Researcher: A glutamate on a strand of the Bacillales flagellar protein FlbD meets three residues of an 87-residue minibinder, one of them through a backbone hydrogen bond.

The target, FlbD: MIKVTRLNGQPFILNALFIEQIECFPDTTITLSNGKKFVVKEDEDTVVDTIVSFYQKIQILSCDQRIEESE

The starting binder: MNAKRNIPARILRLLMKNPHLRRIAERMLAVIKEALKEGPLSEKEKARIRKAFMRIGEEEGTPPSTVENLHIFFTFHPEFLLREAAQ

Predicted starting complex, target first:
Amino acid sequence: MIKVTRLNGQPFILNALFIEQIECFPDTTITLSNGKKFVVKEDEDTVVDTIVSFYQKIQILSCDQRIEESE
Amino acid sequence: MNAKRNIPARILRLLMKNPHLRRIAERMLAVIKEALKEGPLSEKEKARIRKAFMRIGEEEGTPPSTVENLHIFFTFHPEFLLREAAQ
Repeated sequence: MIKVTRLNGQPFILNALFIEQIECFPDTTITLSNGKKFVVKEDEDTVVDTIVSFYQKIQILSCDQRIEESE
Repeated sequence: MNAKRNIPARILRLLMKNPHLRRIAERMLAVIKEALKEGPLSEKEKARIRKAFMRIGEEEGTPPSTVENLHIFFTFHPEFLLREAAQ
């Protein structure tokens, strides 16, 4: 689960396992695997970093993955 | 199209950079590849895949809750992930 913020300032929770794409138009738009889209205040890099931290927290990724940032 | 904006592709790429995680991912993808030979994944096939993933997790020392999340991850985009792993 990751916490993001609607454009009106309201926080909400998404299951990051279902997130498929992150796009900017110019606001960050999150697309889930079922096609639902959410526009959020956080910028693209912040959302992506939060998703990666989620995968590390649930132990799909090791903590070492963040140290090897050559993307 | 750059895979950086596609979240499943990015997570798979990160898995493949770590040799231990890569071995786990390759074993799990092999299960998915065999299951897909019979068409899209049915609920019966997803249950069989889950059992195979739990066995892999026991052998690799992966917590059961992590195996459950890996099952969700690999069964949401199975054809896409196989294509990404093959390249």

How do they fit together?

Modeller: That glutamate is target E20, and it meets binder I7, P8 and H77. The binder's first and fourth helices also cover a largely hydrophobic surface that includes target L17, F18, Y55, I60 and L61. All structures and outcomes here are computed, not measured. Each mutant is built on and compared with the template, the best design so far.

Researcher: What do I7Y and L15V do together in the first helix?

Modeller: The predicted effect is negative. In the template, binder I7 nestles among target I19, E20, I22 and I51, while binder L15 rests on target I60 and L61. The mutant cannot be placed reliably. Tyrosine may be too bulky or valine too short, but neither is tested alone.

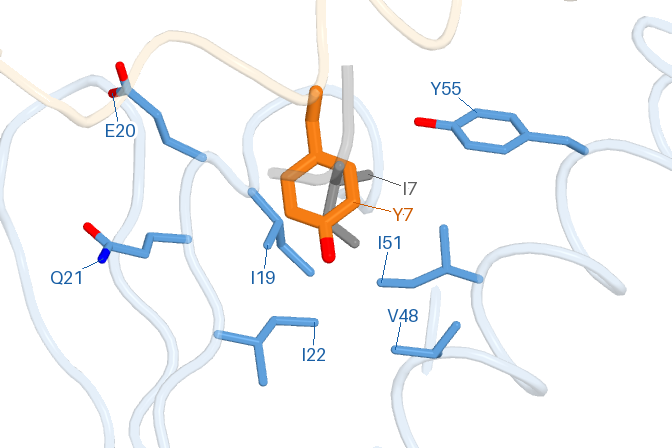
Binder edit I7Y, old side chain gray and new orange, with target residues including I19, E20, I22 and I51 in blue. These views use one predicted model apiece and draw its polar contacts as dashes; the text counts only contacts that most of the models share.

Researcher: And I72V, in the fourth helix?

Modeller: Predicted binding is about unchanged, so the template stays. Both side chains reach target L17, which suggests that this contact can spare one carbon.

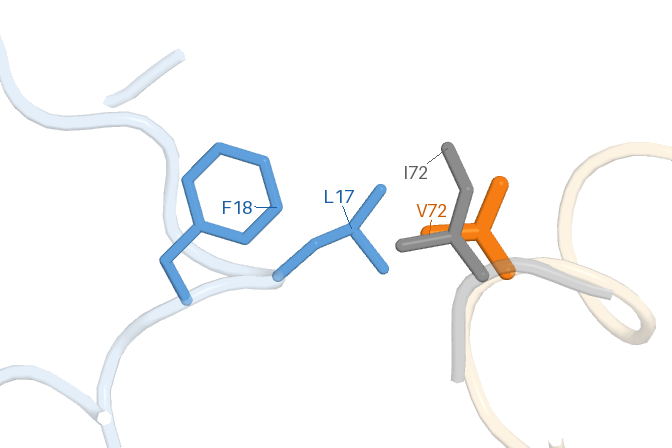
Binder edit I72V beside target L17 and F18.

Researcher: What about F76W, a turn further along?

Modeller: The calculation has no real preference, and F76 stays. Tryptophan keeps phenylalanine's contacts with target F18 and S33 and adds a hydrogen bond to that serine, without evident benefit.

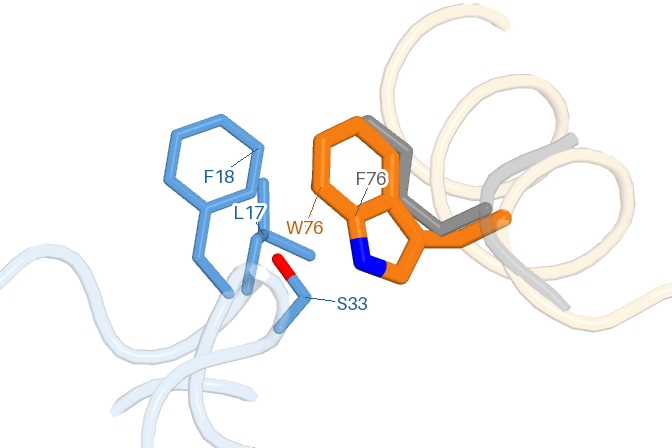
Binder edit F76W with target L17, F18 and S33.

Researcher: How does I7Y fare with R13T, also in the first helix?

Modeller: This mutant underperforms in silico and has no dependable docking arrangement. Binder R13 only grazes target E71 in the template, whereas I7 is closely surrounded. With both I7Y mutants disfavored, crowding by the aromatic ring is the likelier cause, though that remains an inference.

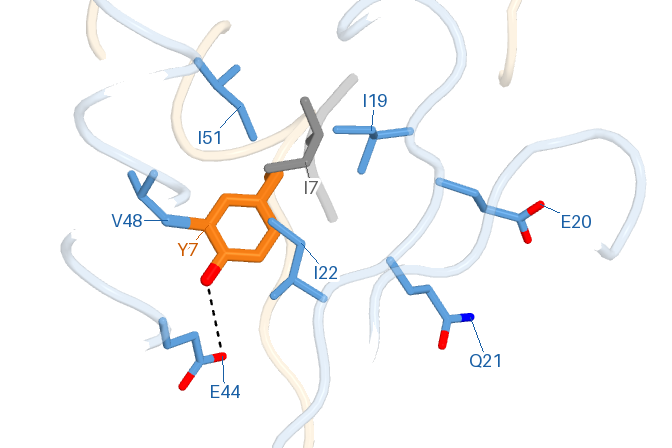
Binder edit I7Y among target I19, E20, I22, V48 and I51.

Researcher: Suppose L14Q in the first helix comes with N18D in the following loop.

Modeller: The predicted effect is neutral, and neither edit is kept. Binder L14 lies against target V52 and L61. Glutamine instead meets target R66 and I67, with backbone-mediated hydrogen bonds to Q65 and R66, perhaps offsetting the lost hydrophobic contact. Binder position 18 only brushes the target either way.

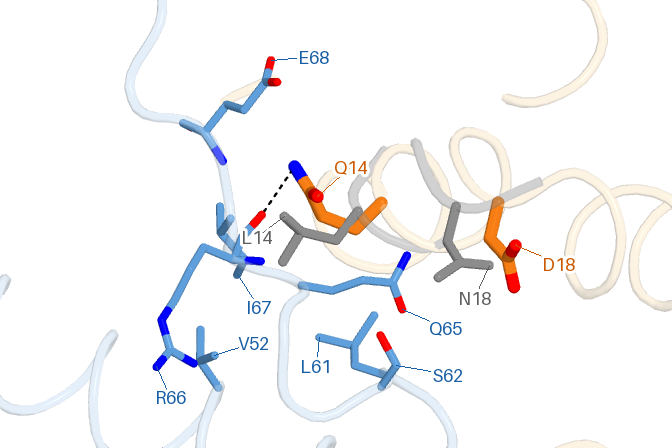
Binder edits L14Q and N18D near target V52, L61, Q65, R66 and I67.

Researcher: What about I11Y with L14N, on that same helix?

Modeller: The pair is predicted to diminish binding. Binder I11 normally contacts target Y55 and L61, and binder L14 covers target V52 and L61. The mutant's placement is uncertain. Enlarging one hydrophobic side chain while making its neighbor polar plausibly spoils their shared patch, but I cannot separate the effects.

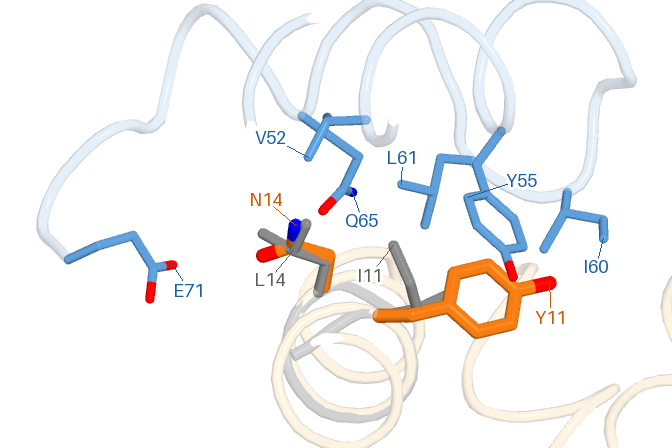
Binder edits I11Y and L14N, overlaid on the template's pose, with target V52, Y55, I60 and L61.

Researcher: And I7K alone?

Modeller: It is disfavored by the calculation, which finds no convincing fit. Isoleucine sits against target I19, I22 and I51 while its backbone bonds to target E20. Burying lysine's charge among those isoleucines would probably be costly.

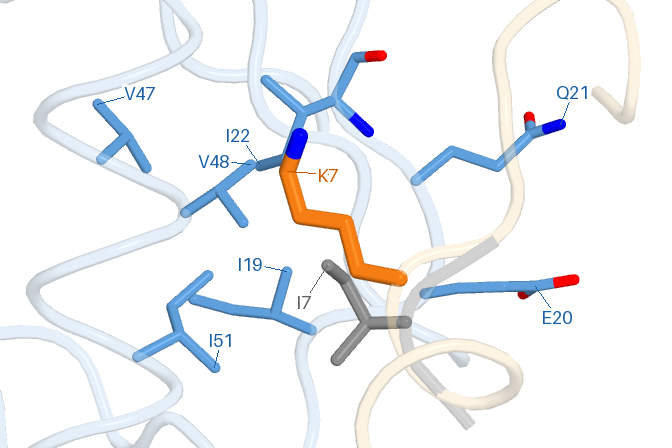
Binder edit I7K, overlaid on the template's pose, with target I19, E20, I22 and I51.

Researcher: What does F76T do in the fourth helix?

Modeller: It outperforms the template in silico by a large margin and replaces it. Phenylalanine presses on target F18 and S33, whereas threonine hardly reaches them, and binder I72 gains contact with target F18. A smaller residue may let the helix settle against the target, which would also explain why tryptophan brings no gain.

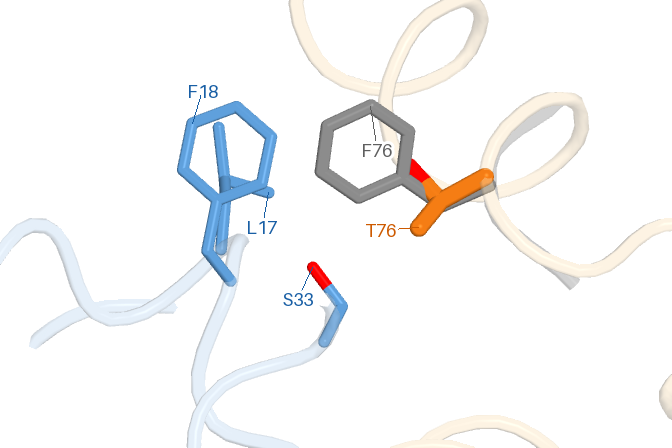
Binder edit F76T beside target L17, F18 and S33.

Researcher: How about K4H in the opening loop with F80I in the fifth helix?

Modeller: The predicted effect is positive, and both carry forward. Binder K4 contacts target E23, while histidine here only skims target I22 and E44. Binder I80 reaches target E20, where phenylalanine has no consistent partner. Elsewhere, binder T66 gains a hydrogen bond to target Q59, and binder F73 and T76 pick up target L17 and F18, respectively. The fit seems closer, but neither edit can take sole credit.

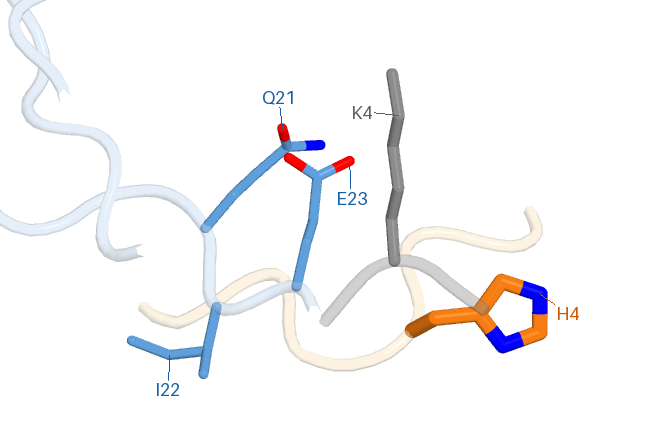
Binder edit K4H with target Q21, I22 and E23.

Researcher: Back in the first helix, what about L14F?

Modeller: That makes a poorer predicted binder. Both residues touch target V52 and L61 and form a backbone hydrogen bond to target Q65, so the contacts do not explain the drop.

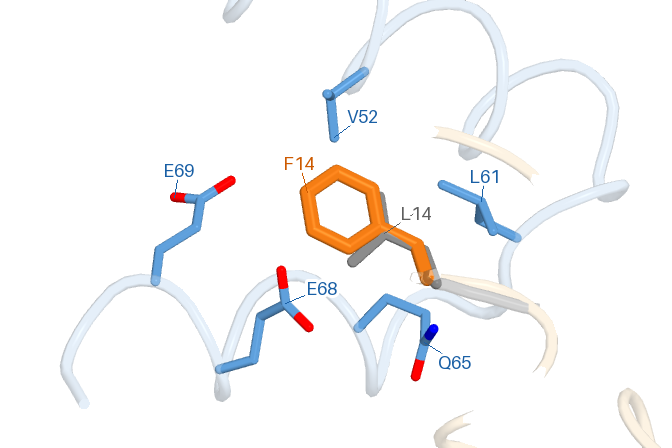
Binder edit L14F near target V52, L61 and Q65.

Researcher: And the two loop edits N6D and H77E?

Modeller: They are strongly disfavored by the calculation, leaving no trustworthy bound structure. In the template, binder N6 scarcely meets target E20, but binder H77 hydrogen-bonds to the backbone of target L17 and leans on F18 and E20. New negative charges near E20 could be repelled, and losing histidine's bond may add to the cost.

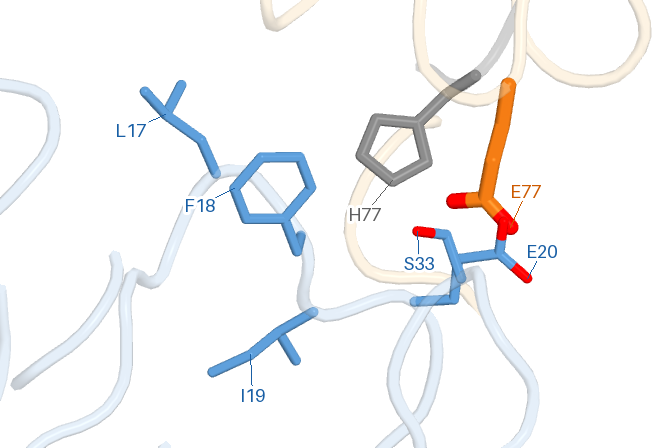
Binder edit H77E, overlaid on the template's pose, with target L17, F18 and E20.

Researcher: What happens with R5M, in the opening loop?

Modeller: It performs about the same in silico and is not kept. The backbone hydrogen bond with target I22 survives, and methionine's added hydrophobic contacts with target I22 and V48 bring no clear advantage.

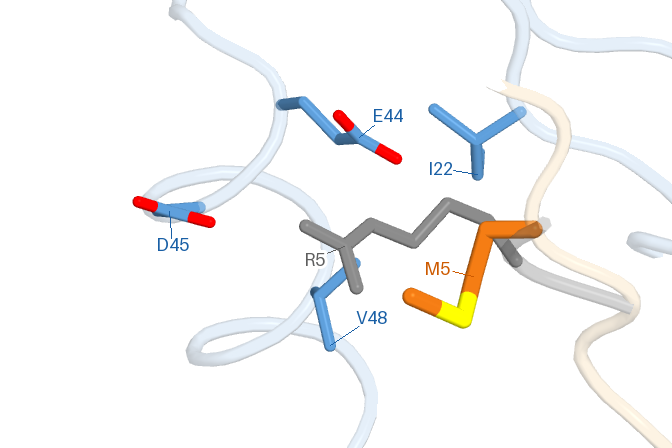
Binder edit R5M with target I22, E44 and V48.

Researcher: And L15M, in the first helix?

Modeller: It is predicted to boost binding and joins the template. Leucine touches target I60 and L61, while methionine keeps only I60. Its flexible, unbranched chain may fit more comfortably, but the contacts alone do not account for the gain.

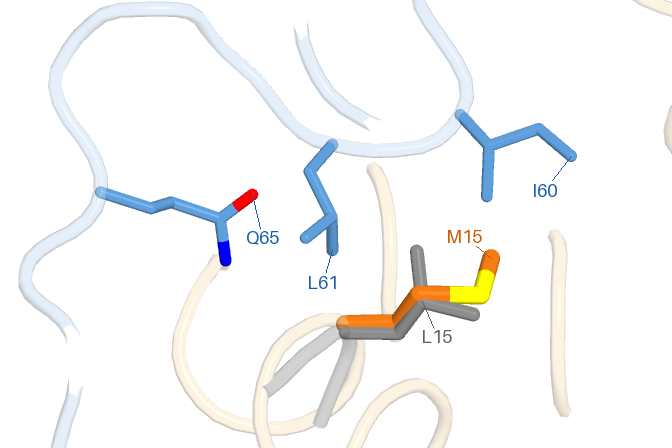
Binder edit L15M beside target I60, L61 and Q65.

Researcher: What if M15Y is combined with H77T?

Modeller: The result is a far poorer predicted binder. Tyrosine still contacts target I60, but threonine loses histidine's bond to target L17 and only grazes target E20 and S33. Binder N69 gains contact with target I60, yet binder R5 loses a salt bridge to target E44, and binder R10 and L14 part from target V48 and V52. Both mutants lacking H77 fall sharply, which points to that histidine, although each carries another edit.

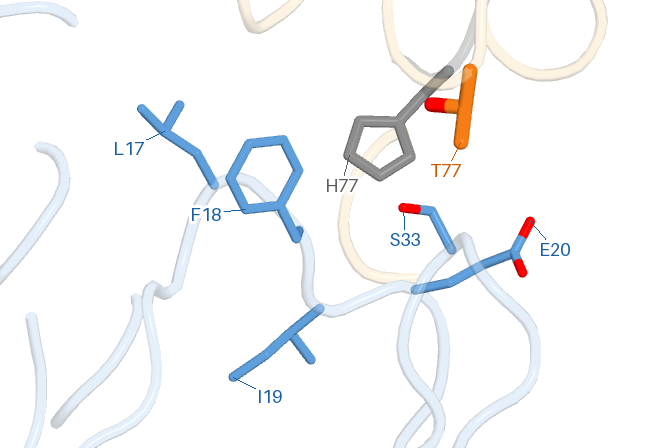
Binder edit H77T with target L17, F18, E20 and S33.

Researcher: How does N18Q fare, in the loop after the first helix?

Modeller: Predicted binding holds level, so the template keeps asparagine. That residue lightly touches target S62 and Q65, and glutamine just brushes S62, as might be expected of a peripheral position.

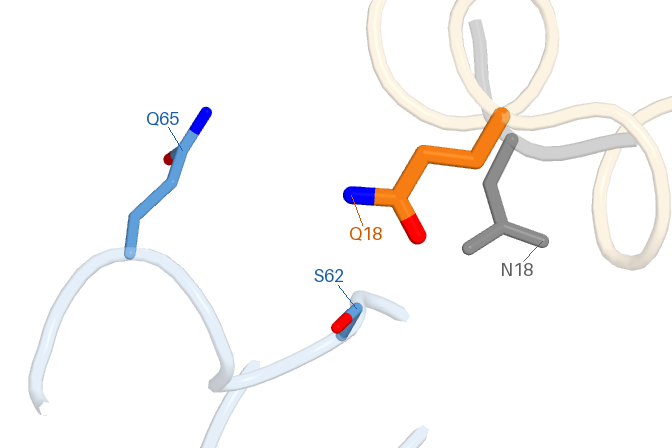
Binder edit N18Q near target S62 and Q65.

Researcher: What about M1S with R5I, both in the opening loop?

Modeller: This mutant is favored by the calculation and becomes the template. Binder position 1 has no lasting target contact before or after. Isoleucine gives up arginine's salt bridge to target E44 but still rests against that residue and keeps the backbone bond with target I22. A beta-branched side chain might steady the extended backbone in a way methionine does not, but M1S could also contribute.

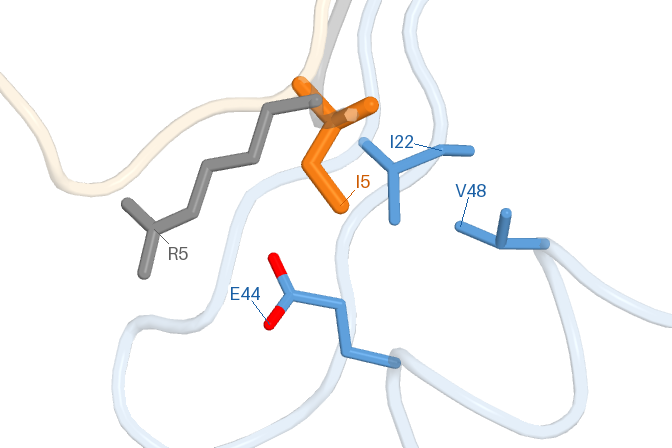
Binder edit R5I with target I22, E44 and V48.

Researcher: Which design is best overall?

Modeller: The one carrying M1S, K4H, R5I, L15M, F76T and F80I. It is a far better predicted binder than the start, with a confidently modelled interface.

Its sequence: SNAHINIPARILRLMMKNPHLRRIAERMLAVIKEALKEGPLSEKEKARIRKAFMRIGEEEGTPPSTVENLHIFFTTHPEILLREAAQ

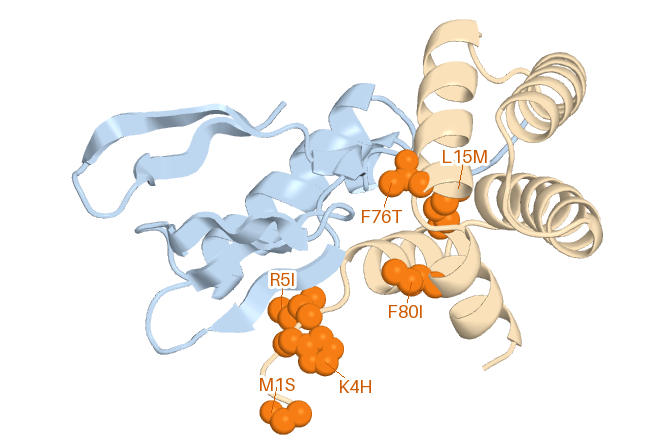
The final complex, target pale blue and binder pale orange, with side chains that differ from the start as orange spheres.

Researcher: So what does FlbD want from a binder?

Modeller: The predictions favor backbone pairing from binder positions 5 and 7 to target I22 and E20, with an aliphatic side chain at 7 and no need for a charge at 5. They favor hydrophobic residues at binder 11, 14 and 15 over target V52, Y55, I60 and L61, with methionine preferred to leucine at 15, though glutamine at 14 is tolerated alongside N18D.

Around target L17, F18 and E20, the favored binder has hydrophobic residues at 72, 73 and 80, a small threonine at 76 and histidine at 77. The predictions argue against lysine at 7, phenylalanine at 14 and large aromatics at 76. Less certainly, because those edits come in pairs, they also discourage tyrosine at 7 or 11, replacing H77, and placing acidic side chains beside target E20.